# Mutating a minibinder against a helix-turn-helix transcriptional regulator

The target is a helix-turn-helix transcriptional regulator from Cystobacterineae.

Target sequence: MSGLRRRILVGPTSRNIAESWKAPRAAVLRPIQESFFEQRALELTYRANDVRTVRVVEPHYLLLSWPAWFLLVWDHLRGAVRMLRVDRIESARLTGSTFRVRSSESMLATLGDVFAAL

Starting binder sequence: MSAEELYKDYVEEIKEDESSGFKEEDIEEILKSIEKLKEKGLLEKLEEIMKEIISKNPESKEIISNFSPEKQKKIYGALYYFLYLFLFPGER

This is the structural model for those sequences.
């Protein structure tokens, strides 16, 4: 079985998530993909509610609340698991730090368990 | 409209986004990826996965159906593109 499908999780959406959806910026997609497959931490600029932050994260899973995509990450700044909307990422670049993929069960335990593997 | 058409529309949006950081040759490679999927018979598999996601998210489908036709095309094209990128990484 391909391990890649196990790293894509599908779950519910809401009207607010769907209505606020924007096409992700093309420039961030390649760095995210490379971070995901090479298992190298990603430095990204994230914008939410007009607040811009810079974070270094480990993208362990992709979450799909169609139409929106999220990264399920370990956030180094906060020392916590976070869900980041891909369409709110303004820029991203690979770092030299590596990581090992954590189990989805352990990461979802802090967020609620409404997502299932694709 | 076909999934191929929606995917191509999404790639054209990326091409027009100057902040994208993609070079011209990268965009050409992305456009060729559709032909690679067709040659390998993987386009049907990608469409099956897309239908599975849609069928499991009837609430999303209803909400999306009320968007403009152009926004709907972008949403479906983006779904195809993401699935291509993350399910078939060796096909680049």
């Amino acid at each position: 079985m391909s391990g890649l499908r196990r790293r894509i999780l599908v779950g519910p959406t809401s009207r607010n998530i769907a209505e606020s959806w924007k096409a992700p910026r093309a420039a961030v997609l390649r760095p995210i993909q490379e971070s995901f497959f090479e298992q190298r931490a990603l430095e990204l600029t994230y914008r939410a509610n007009d607040v811009r932050t810079v974070r270094v994260v480990e993208p362990h899973y992709l979450l799909l609340s169609w139409p929106a995509w999220f990264l399920l990450v370990w956030d180094h700044l906060r020392g916590a698991v976070r869900m980041l909307r891909v369409d709110r990422i303004e820029s991203a670049r690979l770092t030299g730090s590596t990581f090992r993929v954590r189990s989805s069960e352990s990461m979802l335990a802090t967020l609620g368990d409404v997502f299932a593997a694709l | 409209m076909s999934a191929e058409e929606l995917y191509k529309d999404y790639v054209e949006e990326i091409k027009e986004d100057e902040s994208s950081g993609f070079k011209e040759e990268d965009i050409e490679e992305i456009l060729k990826s559709i032909e690679k999927l067709k040659e390998k018979g993987l386009l049907e598999k990608l469409e099956e996965i897309m239908k599975e996601i849609i069928s499991k998210n009837p609430e999303s489908k209803e909400i999306i159906s009320n968007f403009s036709p152009e926004k709907q095309k972008k949403i479906y094209g983006a779904l195809y593109y993401f699935l291509y990128l993350f399910l078939f990484p060796g096909e680049r």

All structures and binding effects here are computed estimates that only experiments could confirm.

1. The E52S form of the binder is predicted to grip the target about as tightly as the starting design, which remains the parent. In helix 3, E52 forms a salt bridge with target R5, whereas the short, neutral serine has no lasting partner. Binder I49 now touches R5, so the bridge may be either dispensable or compensated for.

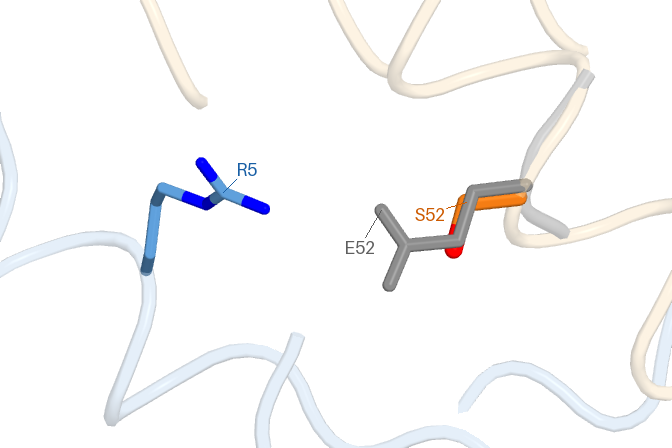
E52S near target R5, with the old side chain in gray, the new one in orange and target residues in blue. The close-ups each come from a single predicted structure, whose polar contacts are dashed; the discussion ignores those that don't recur across predictions.

2. The Y10W+D26R+R92M mutant looks like a wash in the predictions. At the binder's tail, methionine removes a positive charge near target R30 but trades a hydrogen bond to target Q33 for simple contact. Meanwhile, R26 in helix 2 brings a new positive charge near R30, and W10 in helix 1 loses a faint touch on target A23. The charge effects may cancel, and the parent stays.

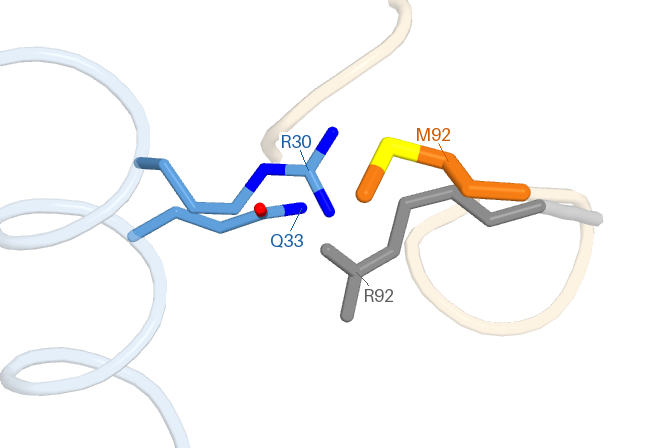
R92M with target R30 and Q33.

3. G21V+I75W impairs predicted binding and is dropped. The loop valine reaches target R25. In helix 5, W75 keeps the isoleucine's neighbors, target W21, W66 and P67, and adds a hydrogen bond to the P67 backbone. However, binder S60 loses its bond to the W66 backbone, and binder K74 leaves W21. The bulky indole may displace nearby residues, though neither mutation is tested alone.

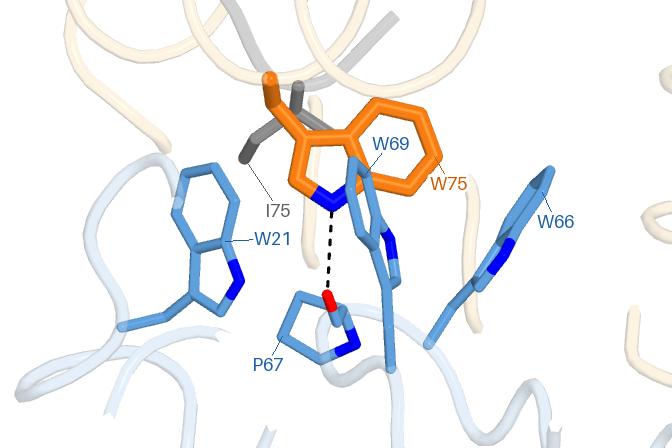
I75W among target W21, W66, P67 and W69.

4. I64F, within helix 4 of the binder, disfavors modelled binding, so the parent stands. Isoleucine rests against target W66 and P67, while phenylalanine reaches only W66. Binder I54 and Y76 also lose W66, and S60 loses its bond to that residue's backbone. Despite new contacts from binder K56 and N57, the larger ring seems to disturb the fit around this tryptophan.

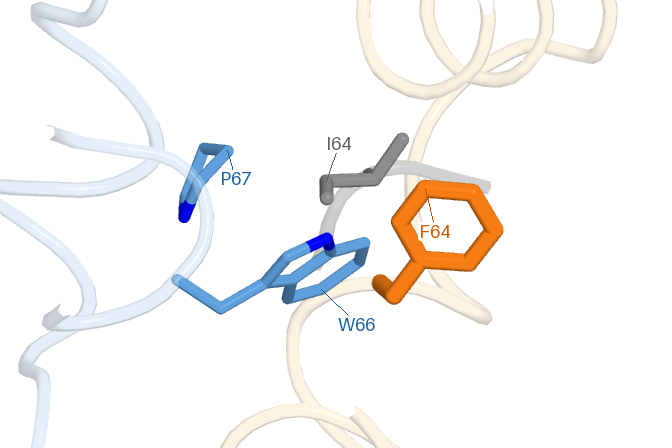
I64F beside target W66 and P67.

5. Y10L is evaluated for its effect on binding, and the computed call is neutral. The helix 1 tyrosine only grazes target A23, and leucine makes no stable contact. Binder R92 also loses its hydrogen bond to target Q33, suggesting that neither interaction matters much. The parent keeps Y10.

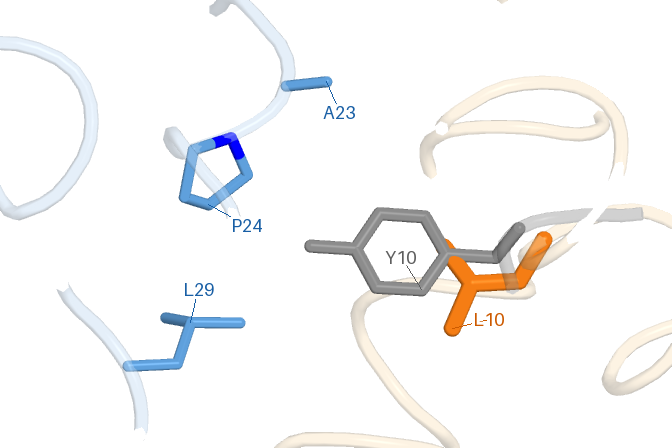
Y10L with target A23, P24 and L29.

6. The D17Q+I53F+Y76F form is expected to grip the target far less tightly and is discarded. In the parent, loop residue D17 has no regular partner, I53 in helix 3 lies against target L64 and L118, and Y76 in helix 5 meets target W66. The mutant cannot be placed reliably on the target, so contacts cannot show which mutation does the damage.

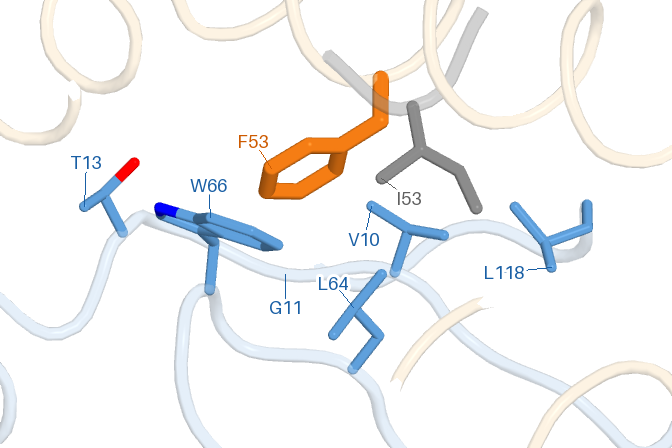
I53F with target V10, G11, T13, L64, W66 and L118.

7. The S19A mutant looks no different in predicted binding, and the parent is unchanged. This loop serine just brushes target R25, and alanine has no lasting contact. The lost hydroxyl apparently contributes little at the edge of the interface.

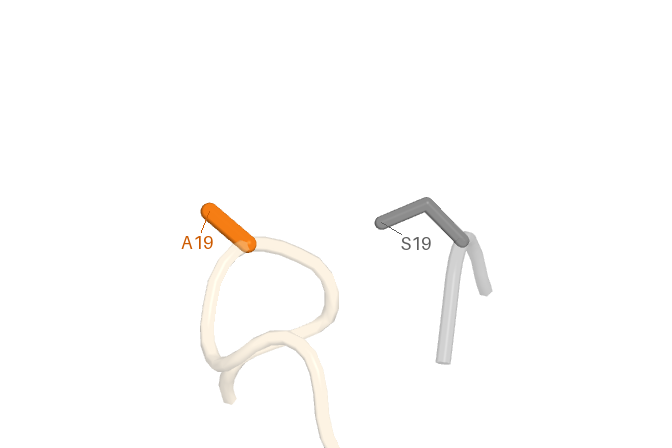
S19A, with the old binder laid onto the new pose and no target residue close enough to draw.

8. I54T hardly moves computed binding and is not adopted. Both side chains touch target W66 from helix 3. Threonine is smaller and more polar, but it branches at the same carbon as isoleucine, which may preserve enough of the shape.

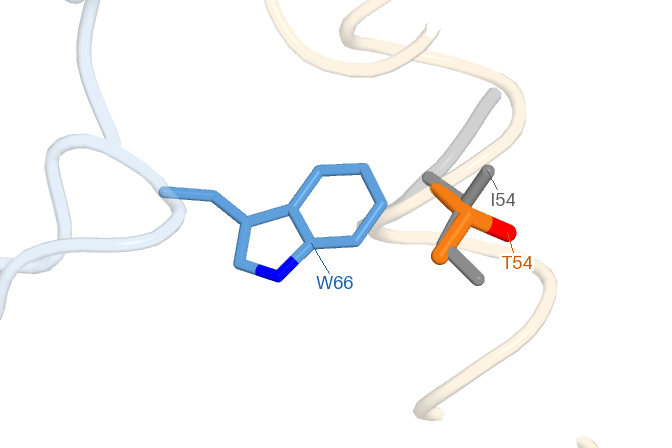
I54T beside target W66.

9. I49M+K74M+L79I, in helices 3 and 5, disfavors predicted binding and is set aside. Where I49 sits against target L118, methionine only skims it and target R5. M74 retains target W21, and I79 keeps target W66 while adding target L64. Elsewhere, binder S60 loses its bond to the W66 backbone and binder Y81 leaves target L29. These losses may outweigh the gains, but no single mutation can be blamed.

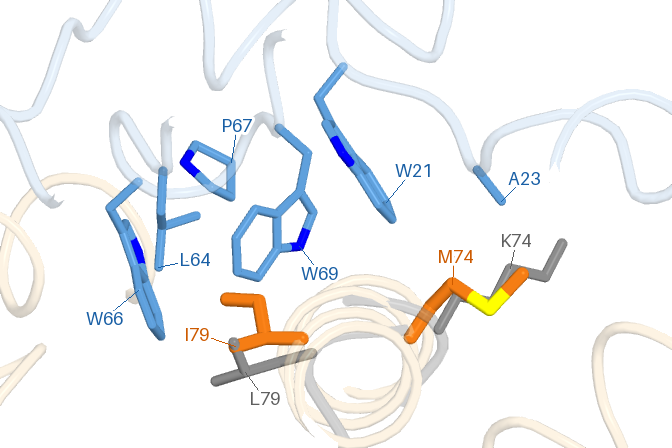
L79I and K74M with target W21, A23, L64, W66, P67 and W69.

10. For K74R+L79N, the computed call on binding is favorable, and this mutant becomes the parent. Both positions lie in helix 5. Arginine leans on target W21 as lysine does. Asparagine keeps the leucine's contact with target W66 and adds hydrogen bonds to target W69 and the backbone of target P67. Its amide plausibly satisfies polar groups in an otherwise greasy patch, although the credit belongs to the pair.

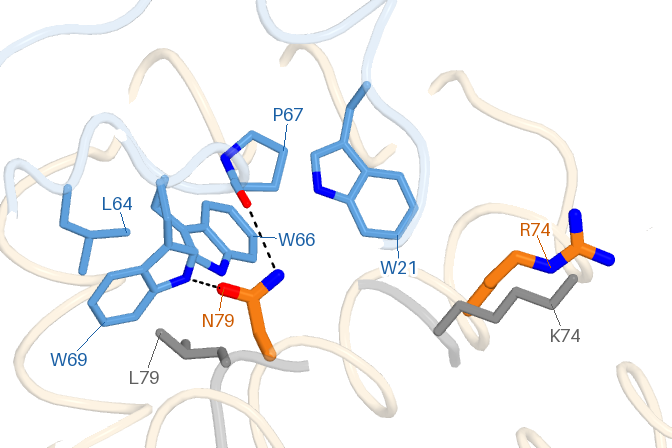
L79N and K74R with target W21, L64, W66, P67 and W69.

11. The L85Q form is predicted to hold the target less tightly than the new parent, so leucine stays. From helix 5, L85 covers target L29 and Q33 while its backbone bonds to Q33. Glutamine also bonds to Q33 but loses the packing, and binder L87 leaves target I8. A hydrogen bond seems a poor substitute for nonpolar surface here.

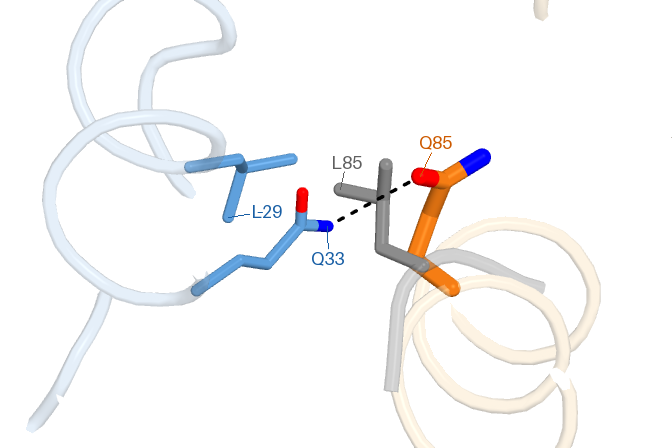
L85Q beside target L29 and Q33.

12. The D26W+E29F+N79I mutant looks like a large step backward in the predictions and is dropped. In the parent's helix 2, D26 touches target A26 and bonds to the backbone of target A27, while E29 forms a salt bridge with target R30. The hydrophobic replacements remove both charges, along with the hydrogen-bonding amide of binder N79. That is a plausible cause, but the mutant has no trustworthy modelled complex to inspect.

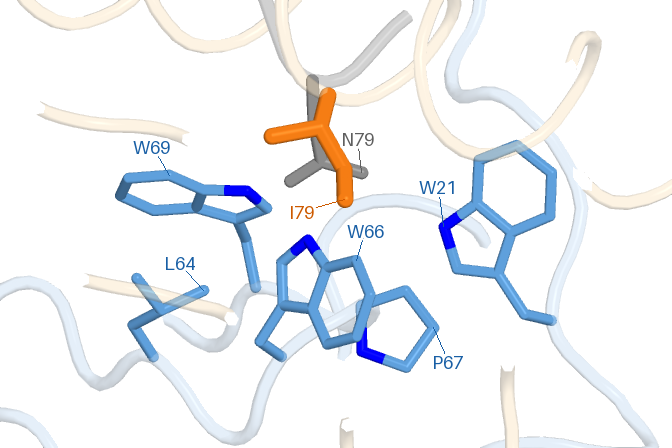
N79I, laid onto the earlier design's pose, with target W21, L64, W66, P67 and W69.

13. F22M+K71N+F86M improves predicted binding and is carried forward as the parent. Loop residue 22 shifts from target A23, P24 and R25 to R25 and A26. In helix 5, N71 exchanges the lysine's bond to the backbone of target E19 for one to the backbone of target W21, and also nestles against W21. M86 retains target Q33, F36 and L62 but gives up I32 and F37. Binder N57 and E59 gain hydrogen bonds to target T13. This comparison alone cannot divide the credit.

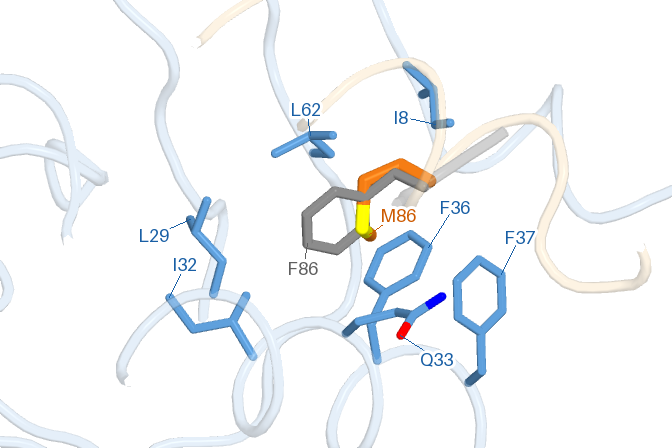
F86M among target I8, L29, I32, Q33, F36, F37 and L62.

14. F67W+N71Q strongly disfavors modelled binding, and the parent stands. In the loop before helix 5, tryptophan keeps target A18 and P67 and gains W66, but loses I17 and W21. Glutamine, one carbon longer than asparagine, gives up the bond to the W21 backbone and only grazes target A18 and E19. Bonds to target T13 and W66 also disappear. Both larger side chains abandon W21, suggesting that this region needs a close fit.

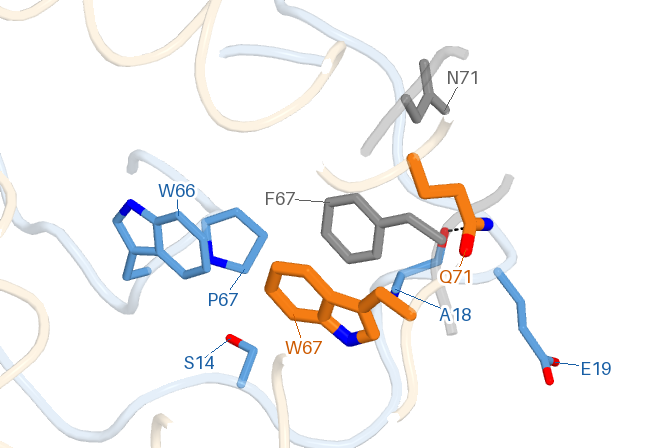
F67W and N71Q, with the old binder laid onto the new pose, near target S14, A18, E19, W66 and P67.

15. For S60K+I64V, the computed call on binding is strongly unfavorable, and neither mutation is kept. In helix 4, S60 touches and hydrogen-bonds to target W66, while I64 lies against W66 and target P67. Neither replacement holds a contact. Lysine may be too long and valine too short, and new salt bridges to target R5 and R15 do not make up the loss.

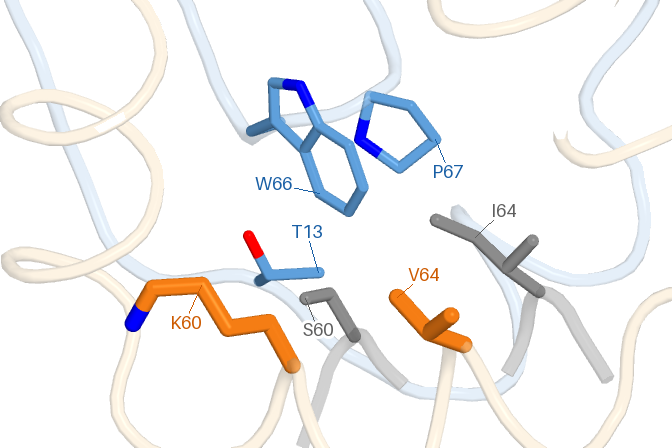
S60K and I64V with target T13, W66 and P67.

16. The D26E+Y81F+M86F form is expected to grip the target less tightly, so the parent stays. Locally, each mutation adds something: E26 makes a salt bridge with target R25 and bonds to the backbone of target A26 and A27, F81 gains target A26 alongside L29, and F86 recovers target I32 and F37. The cost may lie in helix 4, where binder E59 loses target T13 and R15, and binder I63 loses target P67. The local contacts do not explain the result.

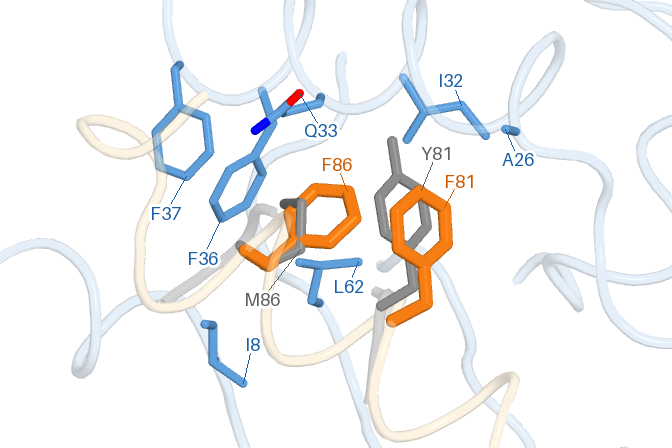
M86F and Y81F with target I8, A26, I32, Q33, F36, F37 and L62.

17. The D26E mutant looks like an improvement in predicted binding and becomes the parent. In helix 2, aspartate touches only target A26. Glutamate spans target R25, A26 and A27, forming a salt bridge with R25 and a hydrogen bond to the A27 backbone. Its extra carbon probably brings the same charge within reach. This also points to Y81F, M86F or both as the liability in mutant 16.

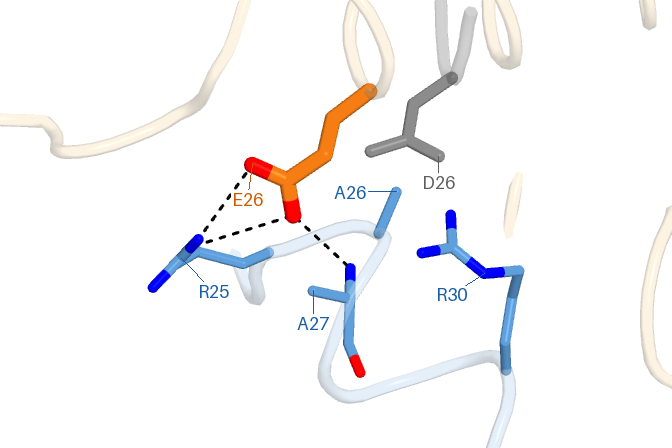
D26E with target R25, A26, A27 and R30.

18. G21K+Y81R+M86Y greatly impairs computed binding and is discarded. Loop residue 21 loses its faint touch on target R25. Y86 keeps the methionine's neighbors and adds a bond to the backbone of target Q33. R81 gives up the tyrosine's contacts with target A26 and L29 and puts a positive charge near target R30, while binder E26 loses its salt bridge. Repulsion and lost packing are likely contributors, though Y81R is not tested alone.

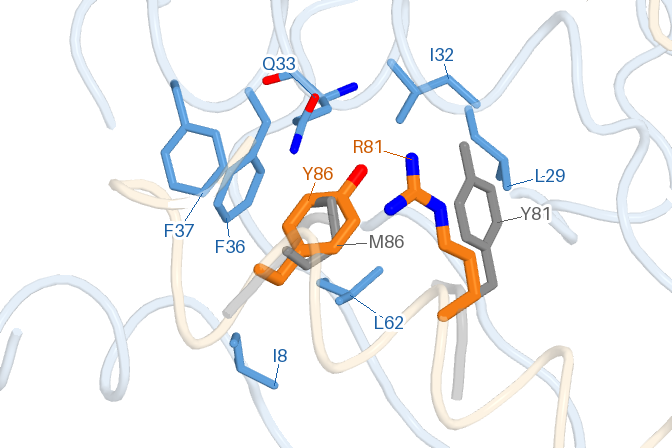
M86Y and Y81R with target I8, L29, I32, Q33, F36, F37 and L62.

19. N71K, which restores the starting residue in helix 5, disfavors predicted binding and is not kept. Lysine bonds to the backbone of target E19 again, giving up both the contact and the backbone bond with target W21. Farther away, binder M22 leaves target R25 and binder E26 loses its salt bridge to it. This single reversal supports a role for N71 in the gain of mutant 13, perhaps by setting how the binder sits.

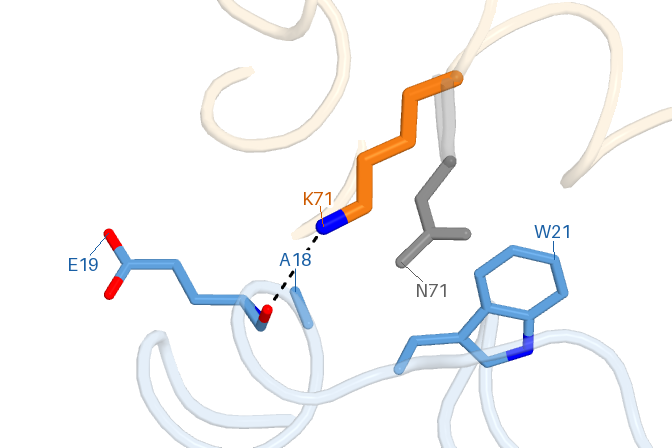
N71K with target A18, E19 and W21.

The best design overall is mutant 17, which carries F22M+D26E+K71N+K74R+L79N+F86M. It is predicted to bind far better than the starting design, and its interface is modelled with confidence.

Final binder sequence: MSAEELYKDYVEEIKEDESSGMKEEEIEEILKSIEKLKEKGLLEKLEEIMKEIISKNPESKEIISNFSPENQKRIYGANYYFLYLMLFPGER

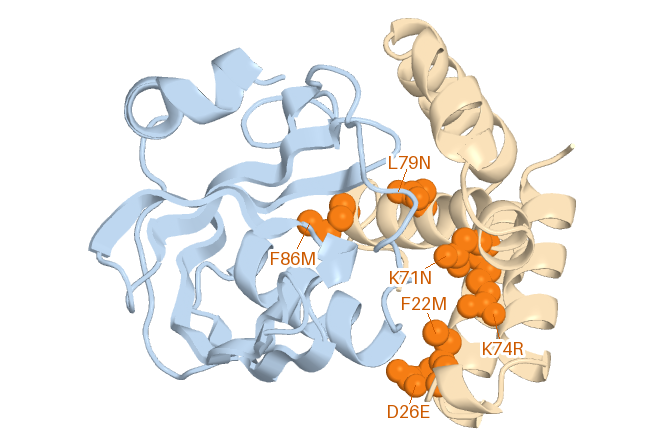
The final complex, with the target in pale blue, the binder in pale orange and side chains that differ from the start as orange spheres.

The predictions favor a binder that fits closely around target W21, W66, P67 and W69. Binder I53, I64, F67 and I75 supply hydrophobic surface, while short polar side chains supply hydrogen bonds: S60 to target W66, N71 to the backbone of target W21, and N79 to target W69. Farther along helix 5, the largely nonpolar Y81, F82, L85 and M86 cover the patch around target L29, F36, F37 and L62. Acidic residues meet the target's arginines, with binder E26 at R25, E29 at R30 and E59 at R15. Single mutations give the clearest support for E26, I64, N71 and L85.

The predictions argue against an aromatic ring at binder position 64, lysine at 71 and glutamine at 85. Combined mutants suggest, less firmly, avoiding extra bulk at 53, 60, 67 and 75, a shorter side chain at 64, isoleucine at 79 and positive charge at 81. The substitutions tried at 10, 19, 52 and 54 make little difference. Above all, an added contact is no guarantee of better predicted binding, especially when the fit around the target's tryptophans suffers.